User: The target is the PTS HPr component (phosphorylation site) from Eubacteriales, possibly one domain of the full protein: MTSVKVKLMEINDVKDFVAAASLCAYDVDLVSGRYTVDAKSLMGIFSIVPSDSLECNIYSDNCDDFLDNIKKFIVE

The starting design is a 73-residue minibinder: SEDEKEDREVKNFFEIAEERPEVRIAFEEFLKESGGKKYFSKRILRKMIRYARRNPTDFTRRLREILEEILAQ

In silico complex, binder last:
């Protein structure tokens, strides 16, 4: 599992993020406090955005393509 | 089942949105800009309307109006 923090504040951010996650064969989750949602589910993500800090849990050790696709959303 | 997962996601969204105005505002803006159909199936849109009918609040009434307009097109 690989974990990064992401920022999703605008509508186009959500659309681009879900599109990237949906290309993955592996599971991807977003965590906002006590809420965990499937990053491939647009309805799920709309429950926790806008947010300037979400934990993104990627259930693969080989996820460089996904990380490249979401690079603009990654925060420190 | 997939149907039960969809119902659960719809219920969870509305419950959270009632507590968080920024979630409500963002979703309403999204529906107005996108029209909704491109991103949500009619099945999901109808589930949202059904939830809104069963759970009337200021937000669910506004959202139901938007969703019904989307489906009428």
């Amino acid at each position: 599992m690989t974990s990064v923090k992401v920022k999703l504040m605008e509508i186009n951010d959500v659309k681009d993020f879900v599109a990237a996650a949906s290309l993955c064969a592996y599971d991807v989750d977003l965590v906002s406090g006590r809420y965990t949602v499937d990053a491939k589910s647009l309805m799920g993500i709309f429950s926790i955005v806008p947010s300037d800090s979400l934990e993104c849990n990627i259930y693969s050790d080989n996820c460089d393509d996904f990380l490249d696709n979401i690079k603009k959303f990654i925060v420190e | 089942s997939e149907d039960e997962k969809e119902d659960r996601e719809v219920k969870n969204f509305f419950e959270i949105a009632e507590e968080r105005p920024e979630v409500r505002i963002a979703f309403e803006e999204f529906l107005k800009e996108s029209g909704g159909k491109k991103y949500f199936s009619k099945r999901i849109l109808r589930k949202m309307i059904r939830y809104a009918r069963r759970n009337p609040t200021d937000f669910t009434r506004r959202l139901r109006e938007i969703l019904e307009e989307i489906l009428a097109q």

Where do they meet?

Model: Binder Phe13, Phe27, Phe30, Tyr39, Phe40 and Met48 cover a largely hydrophobic patch formed by target Ile11, Lys15, Leu42, Met43 and Phe46. Beside it, binder Ile16, Arg20 and Val23 lie along target Tyr35 and Ser47. Binder Lys5 forms a salt bridge with target Asp38, and binder Glu9 hydrogen-bonds to target Ser41. Every verdict on binding comes from scoring the interface of a predicted structure, so neither structures nor outcomes are measured.

User: With that as the parent sequence, what does Lys5Glu + Val23Glu + Ala26Lys + Phe30Arg do?

Model: It is predicted to be very harmful, and the mutant cannot be placed reliably. Binder Lys5 paired with target Asp38, which glutamate would probably repel. The other substitutions put charges on the nonpolar face of helix 2, where Phe30 lay against target Ile11 and Phe46. Any of the four could contribute.

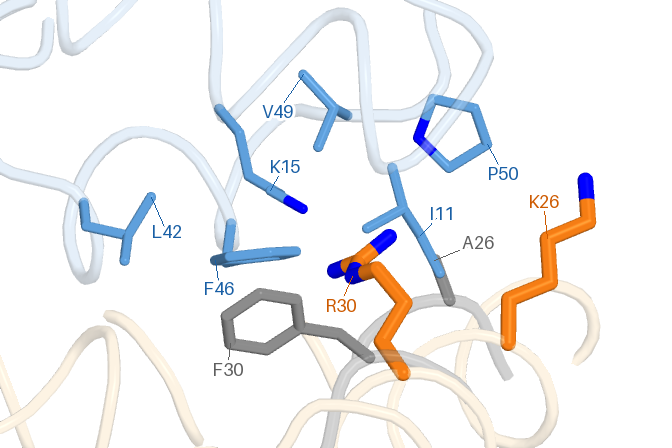
Phe30Arg and Ala26Lys are laid onto the parent's pose near target Ile11, Phe46 and Pro50, with old side chains gray, new ones orange and target residues blue. The close-ups each come from a single predicted structure, whose polar contacts are dashed; the description keeps to bonds found in a majority of the models.

User: What about Ala26Ser + Glu33Gln + Phe40Tyr?

Model: That mutant is far inferior by the score, with no dependable pose. Binder Ala26 and Glu33 only grazed the target, whereas the loop residue Phe40 sat against target Leu42, Met43 and Phe46. Burying a hydroxyl among those nonpolar side chains may be costly, though that substitution is not isolated.

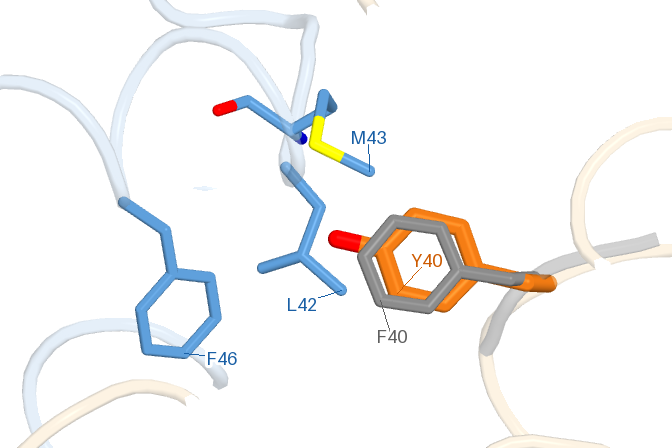
Phe40Tyr is shown with target Leu42, Met43 and Phe46.

User: And Arg20Tyr + Phe40Leu?

Model: The pair is predicted to be strongly harmful and leaves the binder's position uncertain. Binder Arg20 rested on target Tyr35, and Phe40 on the hydrophobic patch. Leucine is nonpolar too but may fill that space poorly, while tyrosine removes arginine's charge and flexibility.

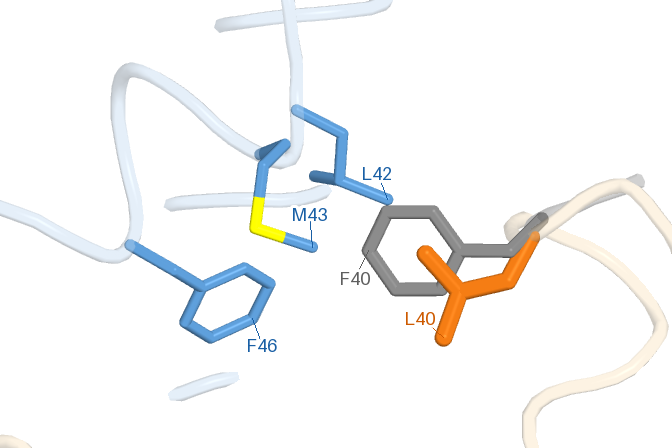
Phe40Leu is laid onto the parent's pose beside target Leu42, Met43 and Phe46.

User: How does Phe27Trp fare alone?

Model: By the score it is far inferior. Phe27, on binder helix 2, contacted target Met43 and Phe46, and no trustworthy pose emerges with tryptophan. Since both residues are aromatic, the likely problem is fitting a larger ring into a snug space.

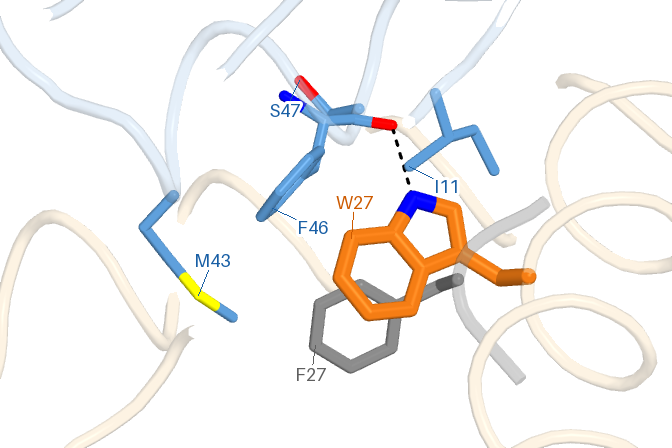
Phe27Trp is shown among target Ile11, Met43, Phe46 and Ser47.

User: What happens with Phe13Thr + Val23Tyr + Tyr39Asp + Phe40Tyr?

Model: This is predicted to be very harmful, and the new contacts cannot be trusted. The binder gives up the Phe13 ring on target Met43, Phe46 and Ser47, and the Tyr39 ring on target Lys15 and Leu42. It also adds bulk at position 23 and a hydroxyl at 40, so lost packing and crowding are both plausible.

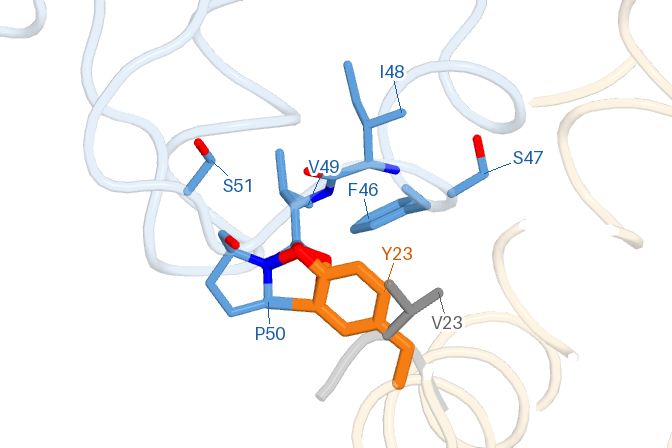
Val23Tyr is shown beside the target stretch from Phe46 to Ser51.

User: And Arg20Tyr + Glu22Arg + Glu29Gly?

Model: It is much inferior by the score and has no settled pose. Binder Glu22 and Glu29 only brushed target Pro50 and Ile11, respectively. Replacing Arg20, which lay on target Tyr35, is again a suspect, but glycine could also destabilize binder helix 2.

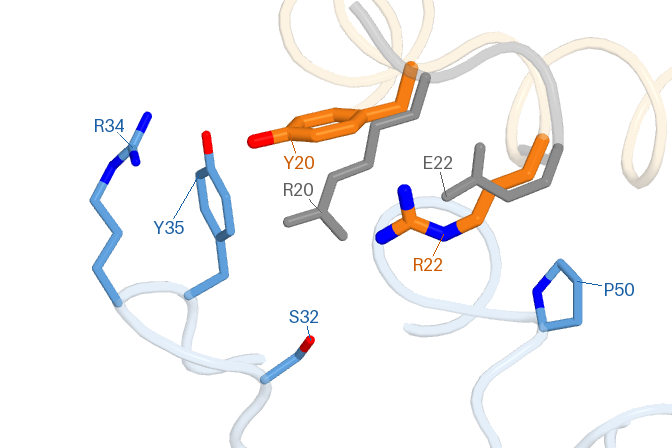
Arg20Tyr and Glu22Arg are shown with target Ser32, Arg34, Tyr35 and Pro50.

User: What does Val23Ser do?

Model: It is predicted to be helpful. Valine simply rested against target Ser47, while serine keeps that contact and hydrogen-bonds to the backbone of target Ser47 and Val49. Binder Arg20 also gains bonds to the backbone of target Ser47 and Ile48. A small polar residue seems to suit this exposed backbone, even though binder Lys5 loses its salt bridge and Phe27 loses contact with target Met43. This mutant becomes the parent sequence.

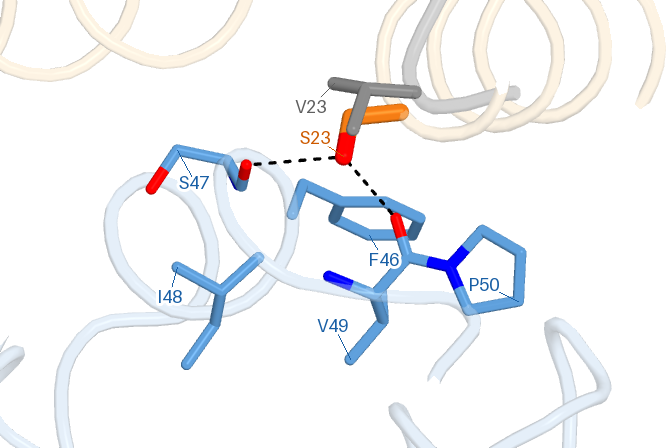
Val23Ser is shown beside target Ser47, Ile48 and Val49.

User: How about Val10Phe + Arg20Lys?

Model: The mutant is far inferior by the score. Binder Arg20 hydrogen-bonded to the backbone of target Ser47, Ile48 and Pro50, but lysine hardly reaches Ile48, and binder Ser23 loses its hold on Ser47. Charge alone probably cannot replace arginine's branched set of hydrogen-bond donors. Binder position 10 also loses its contact with target Met43, so the blame may be shared.

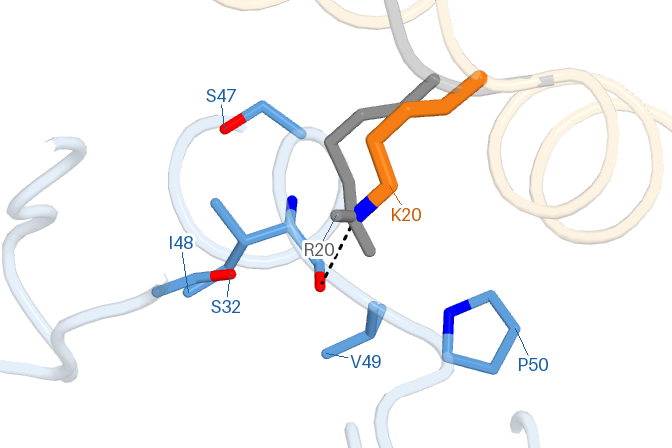
Arg20Lys is shown with target Ser47, Ile48 and Pro50.

User: And Ser23Val + Met48Gln?

Model: This one is superior by the score and becomes the parent sequence. Binder Val23 gives up serine's backbone bonds and Arg20 loses some of its own, while Lys5 regains target Asp38 and Glu9 meets target Met43. Gln48, on binder helix 4, lies against target Met43 as methionine did. It is now the only difference from the start, so it appears beneficial, although its contacts do not explain why.

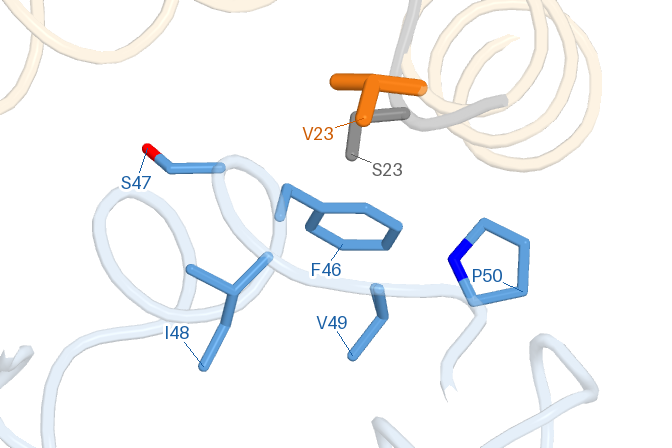
Ser23Val is shown near target Phe46, Ser47, Val49 and Pro50.

User: What about Lys11Arg + Val23Ser + Ala26Leu?

Model: Together they are predicted to be helpful, and all three enter the parent sequence. Binder Ser23 recovers its backbone bonds, and Leu26 fills in against target Ile11, Phe46, Val49 and Pro50, a nonpolar surface that alanine scarcely reached. Binder Glu19 engages target Arg34 and Tyr35, while the Lys5 salt bridge goes again. Binder Arg11 has no lasting contact, so the other two substitutions are the likelier contributors.

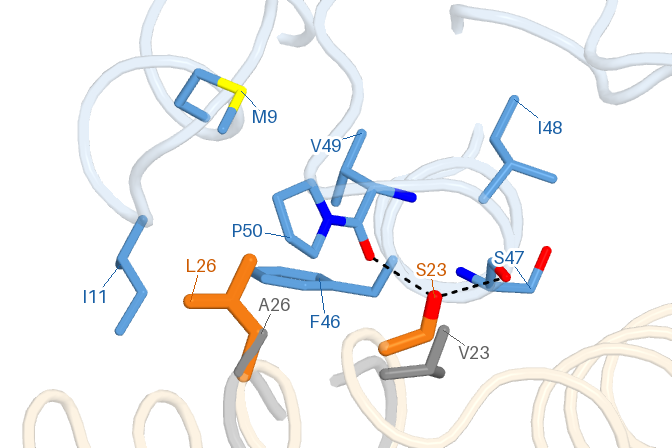
Val23Ser and Ala26Leu are shown with target Ile11, Phe46, Ser47, Val49 and Pro50.

User: How does Asp7Glu + Leu26Lys + Phe30Arg + Ser34Arg compare?

Model: It is far inferior by the score, with no reliable placement. Binder Leu26 and Phe30 both covered target Ile11 and Phe46, where charged replacements would probably shed water without finding a partner. Binder Asp7 and Ser34 had little or no contact to lose.

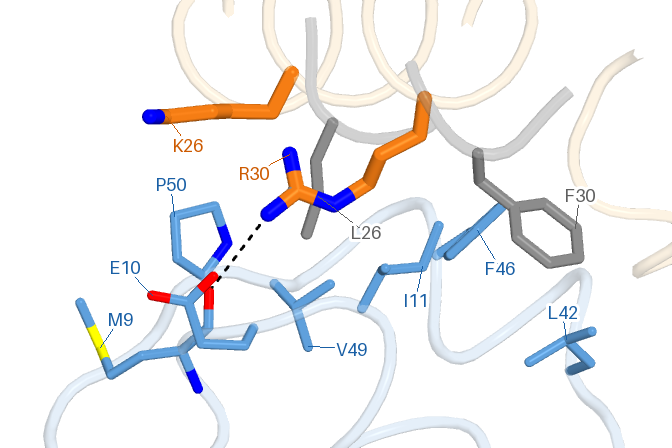
Phe30Arg and Leu26Lys are shown near target Ile11, Leu42, Phe46 and Val49.

User: And Glu29Arg + Ser34Gly + Tyr39Phe + Ile44Phe?

Model: The set is predicted to be helpful and is carried into the parent sequence. Binder Glu29 only skimmed target Ile11, whereas Arg29 leans on it and forms a salt bridge with target Glu10. Binder Phe44 reaches target Met43, which isoleucine did not, and Phe27 regains it. Binder Phe39 keeps target Lys15 and Leu42 without the hydroxyl, and Gly34 makes no stable contact. The new charge pair and packing plausibly outweigh the contacts lost by binder Val10 and Glu19, but no substitution can be credited alone.

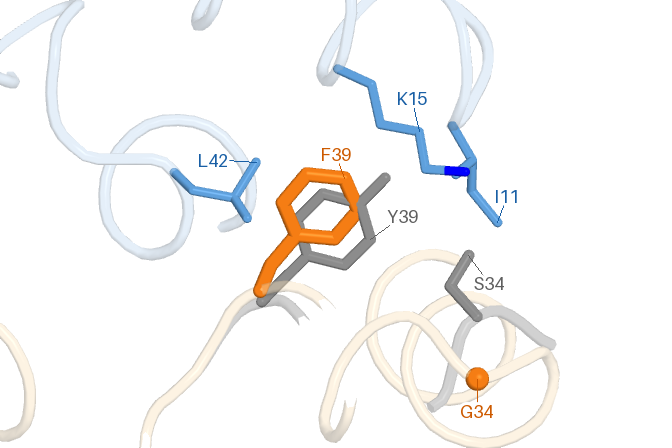
Tyr39Phe and Ser34Gly are shown with target Ile11, Lys15 and Leu42.

User: What does Arg29Asn + Gln48His do?

Model: It is predicted to be very harmful. Short, neutral Asn29 on the binder loses the salt bridge to target Glu10 and most of the contact with target Ile11. That is the visible loss, though binder His48, still against target Met43, may also contribute.

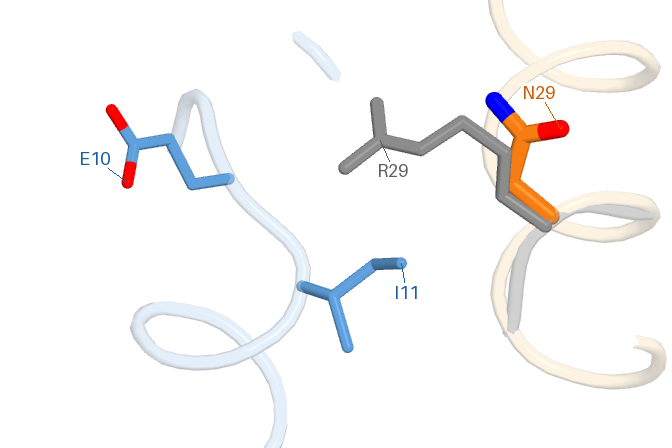
Arg29Asn is shown beside target Glu10 and Ile11.

User: What about Phe13Leu by itself?

Model: The score marks it as far inferior. On binder helix 1, phenylalanine spanned target Met43, Phe46 and Ser47, while leucine keeps only Met43. This position appears to need the ring's breadth as well as its hydrophobicity.

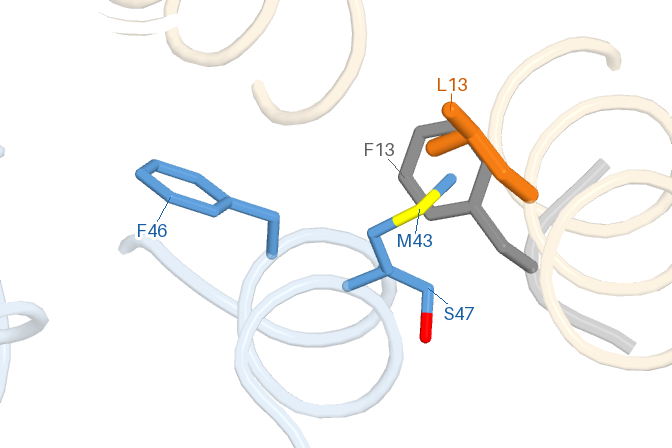
Phe13Leu is shown with target Met43, Phe46 and Ser47.

User: And Ser23Arg + Phe27Val?

Model: That pair is predicted to be severely harmful, and no clear pose remains. Arginine is probably too large for the spot where binder Ser23 bonded to the target backbone. Valine, in turn, may be too short to replace binder Phe27 against target Met43 and Phe46.

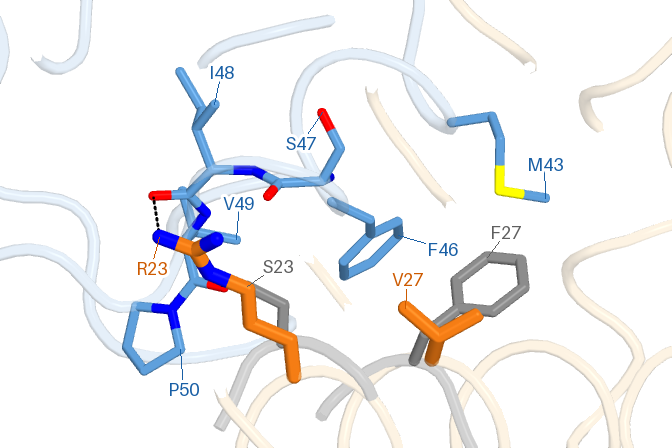
Ser23Arg and Phe27Val are shown near target Met43, Phe46, Ser47 and Val49.

User: How does Ser23Glu + Leu26Lys + Lys32Val fare?

Model: It is much inferior by the score and cannot be positioned with confidence. Unlike binder Ser23, a charged glutamate side chain cannot donate a hydrogen bond to a target carbonyl. Binder Lys26 would also bring charge to the nonpolar surface that leucine covered. Binder Lys32 had no regular contact, making it a weaker suspect.

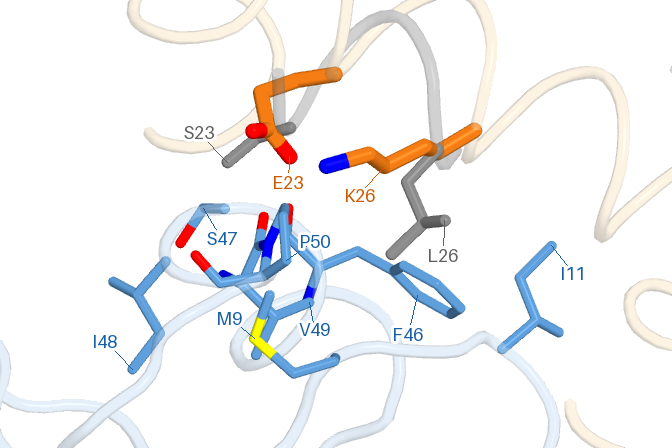
Leu26Lys and Ser23Glu are shown with target Ile11, Phe46, Ser47 and Val49.

User: What about Val10Phe + Leu26Met + Phe44Lys?

Model: This mutant is predicted to be very harmful. Binder Phe10 gains packing against target Met43, and Met26 keeps leucine's partners while adding target Glu10. However, binder Lys44 leaves target Met43, and Phe40 loses target Leu42. Removing the ring at 44 is a plausible cause, though the extra bulk at 10 could matter too.

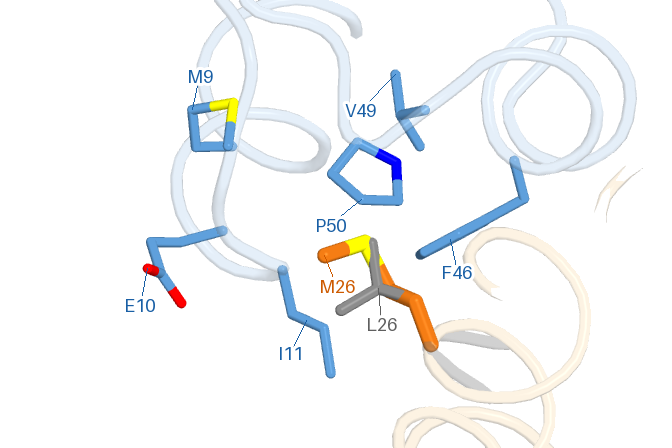
Leu26Met is shown among target Glu10, Ile11, Phe46, Val49 and Pro50.

User: And Leu26Met + Glu33Gly + Lys38Glu + Arg53Lys?

Model: It is predicted to be harmless, about level with the parent sequence, which stays as it is. Binder Met26 again covers leucine's surface, suggesting that it was not the main problem in the previous mutant. Binder positions 33, 38 and 53 have little or no contact before or after. Binder Arg29 loses its salt bridge to target Glu10, so that pair seems dispensable in this setting.

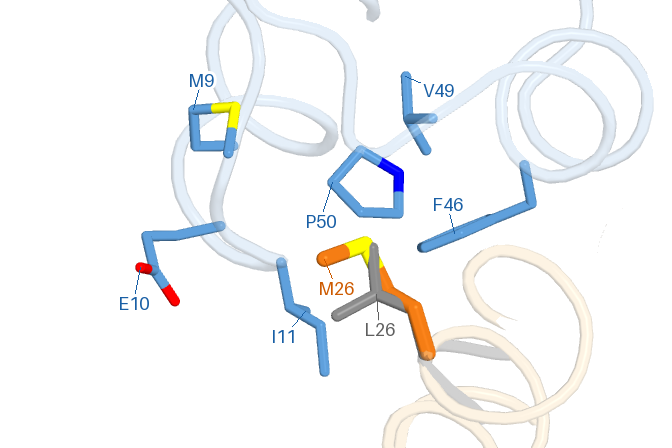
Leu26Met is shown near target Met9, Glu10, Ile11 and Phe46.

User: What does Glu9Tyr + Ile16Asn + Arg20Trp + Glu33Trp do?

Model: By the score it is far inferior. Binder Tyr9 spreads over target Val37, Asp38, Ser41, Met43 and Gly44, where glutamate only grazed Ser41, and binder Trp33 meets target Lys15. But binder Asn16 trades packing against target Tyr35 and Ser47 for a backbone bond, and Trp20 packs without arginine's hydrogen bonds. Binder Ser23 also loses target Ser47, Arg29 loses its salt bridge, and Glu2 nears the like-charged target Asp38. The added contacts apparently do not make up for this disruption.

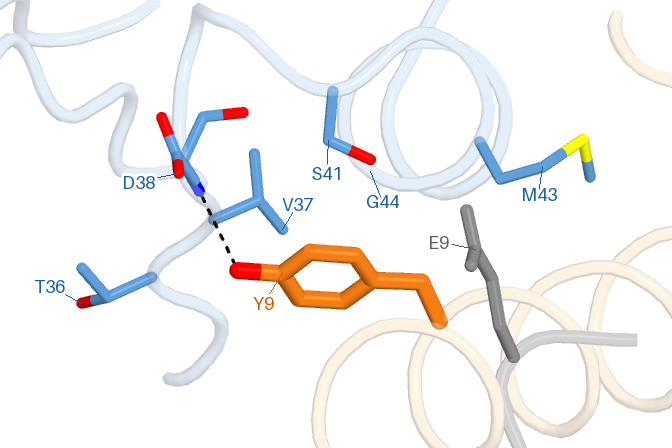
Glu9Tyr is shown near target Val37, Asp38, Ser41 and Met43, with the parent binder laid onto the new pose.

User: Which design comes out best overall?

Model: The current parent sequence is far superior to the start by the score, and its predicted interface is confident. It carries Lys11Arg + Val23Ser + Ala26Leu + Glu29Arg + Ser34Gly + Tyr39Phe + Ile44Phe + Met48Gln.

Its sequence is: SEDEKEDREVRNFFEIAEERPESRILFERFLKEGGGKKFFSKRFLRKQIRYARRNPTDFTRRLREILEEILAQ

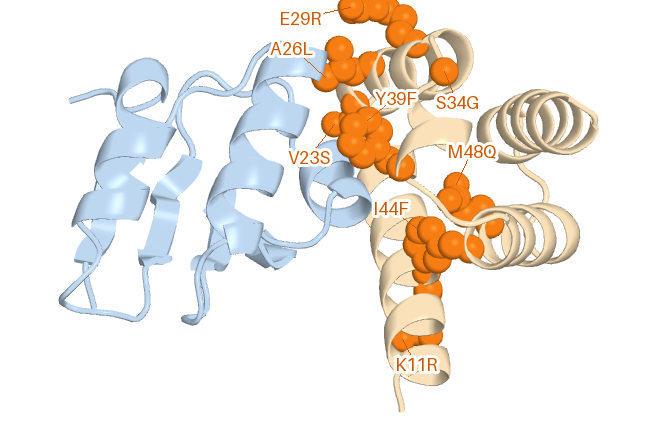
The whole final complex shows the target in pale blue and the binder in pale orange, with side chains that differ from the start as orange spheres.

User: So what does this target want from a binder?

Model: The predictions favor a closely fitted hydrophobic cover over target Ile11, Leu42, Met43 and Phe46. Phenylalanines at binder positions 13, 27, 30, 39, 40 and 44 supply it, with leucine or methionine at 26 and glutamine at 48. The evidence for phenylalanine is clearest at 13 and 27, where single substitutions are predicted to be very harmful.

Along the target backbone from Ser47 to Pro50, they favor hydrogen-bond donors: arginine at binder position 20 and a small serine at 23, although valine is workable there. Arginine at binder position 29 appears to suit target Glu10 and Ile11, even if its salt bridge is not always needed.

The predictions disfavor a smaller side chain at binder position 13 or a larger ring at 27. With less certainty, because those substitutions come in groups, they also argue against charges at 23, 26, 30, 39 and 44, against replacing Phe40, and against trading Arg20's backbone hydrogen bonds for bulk.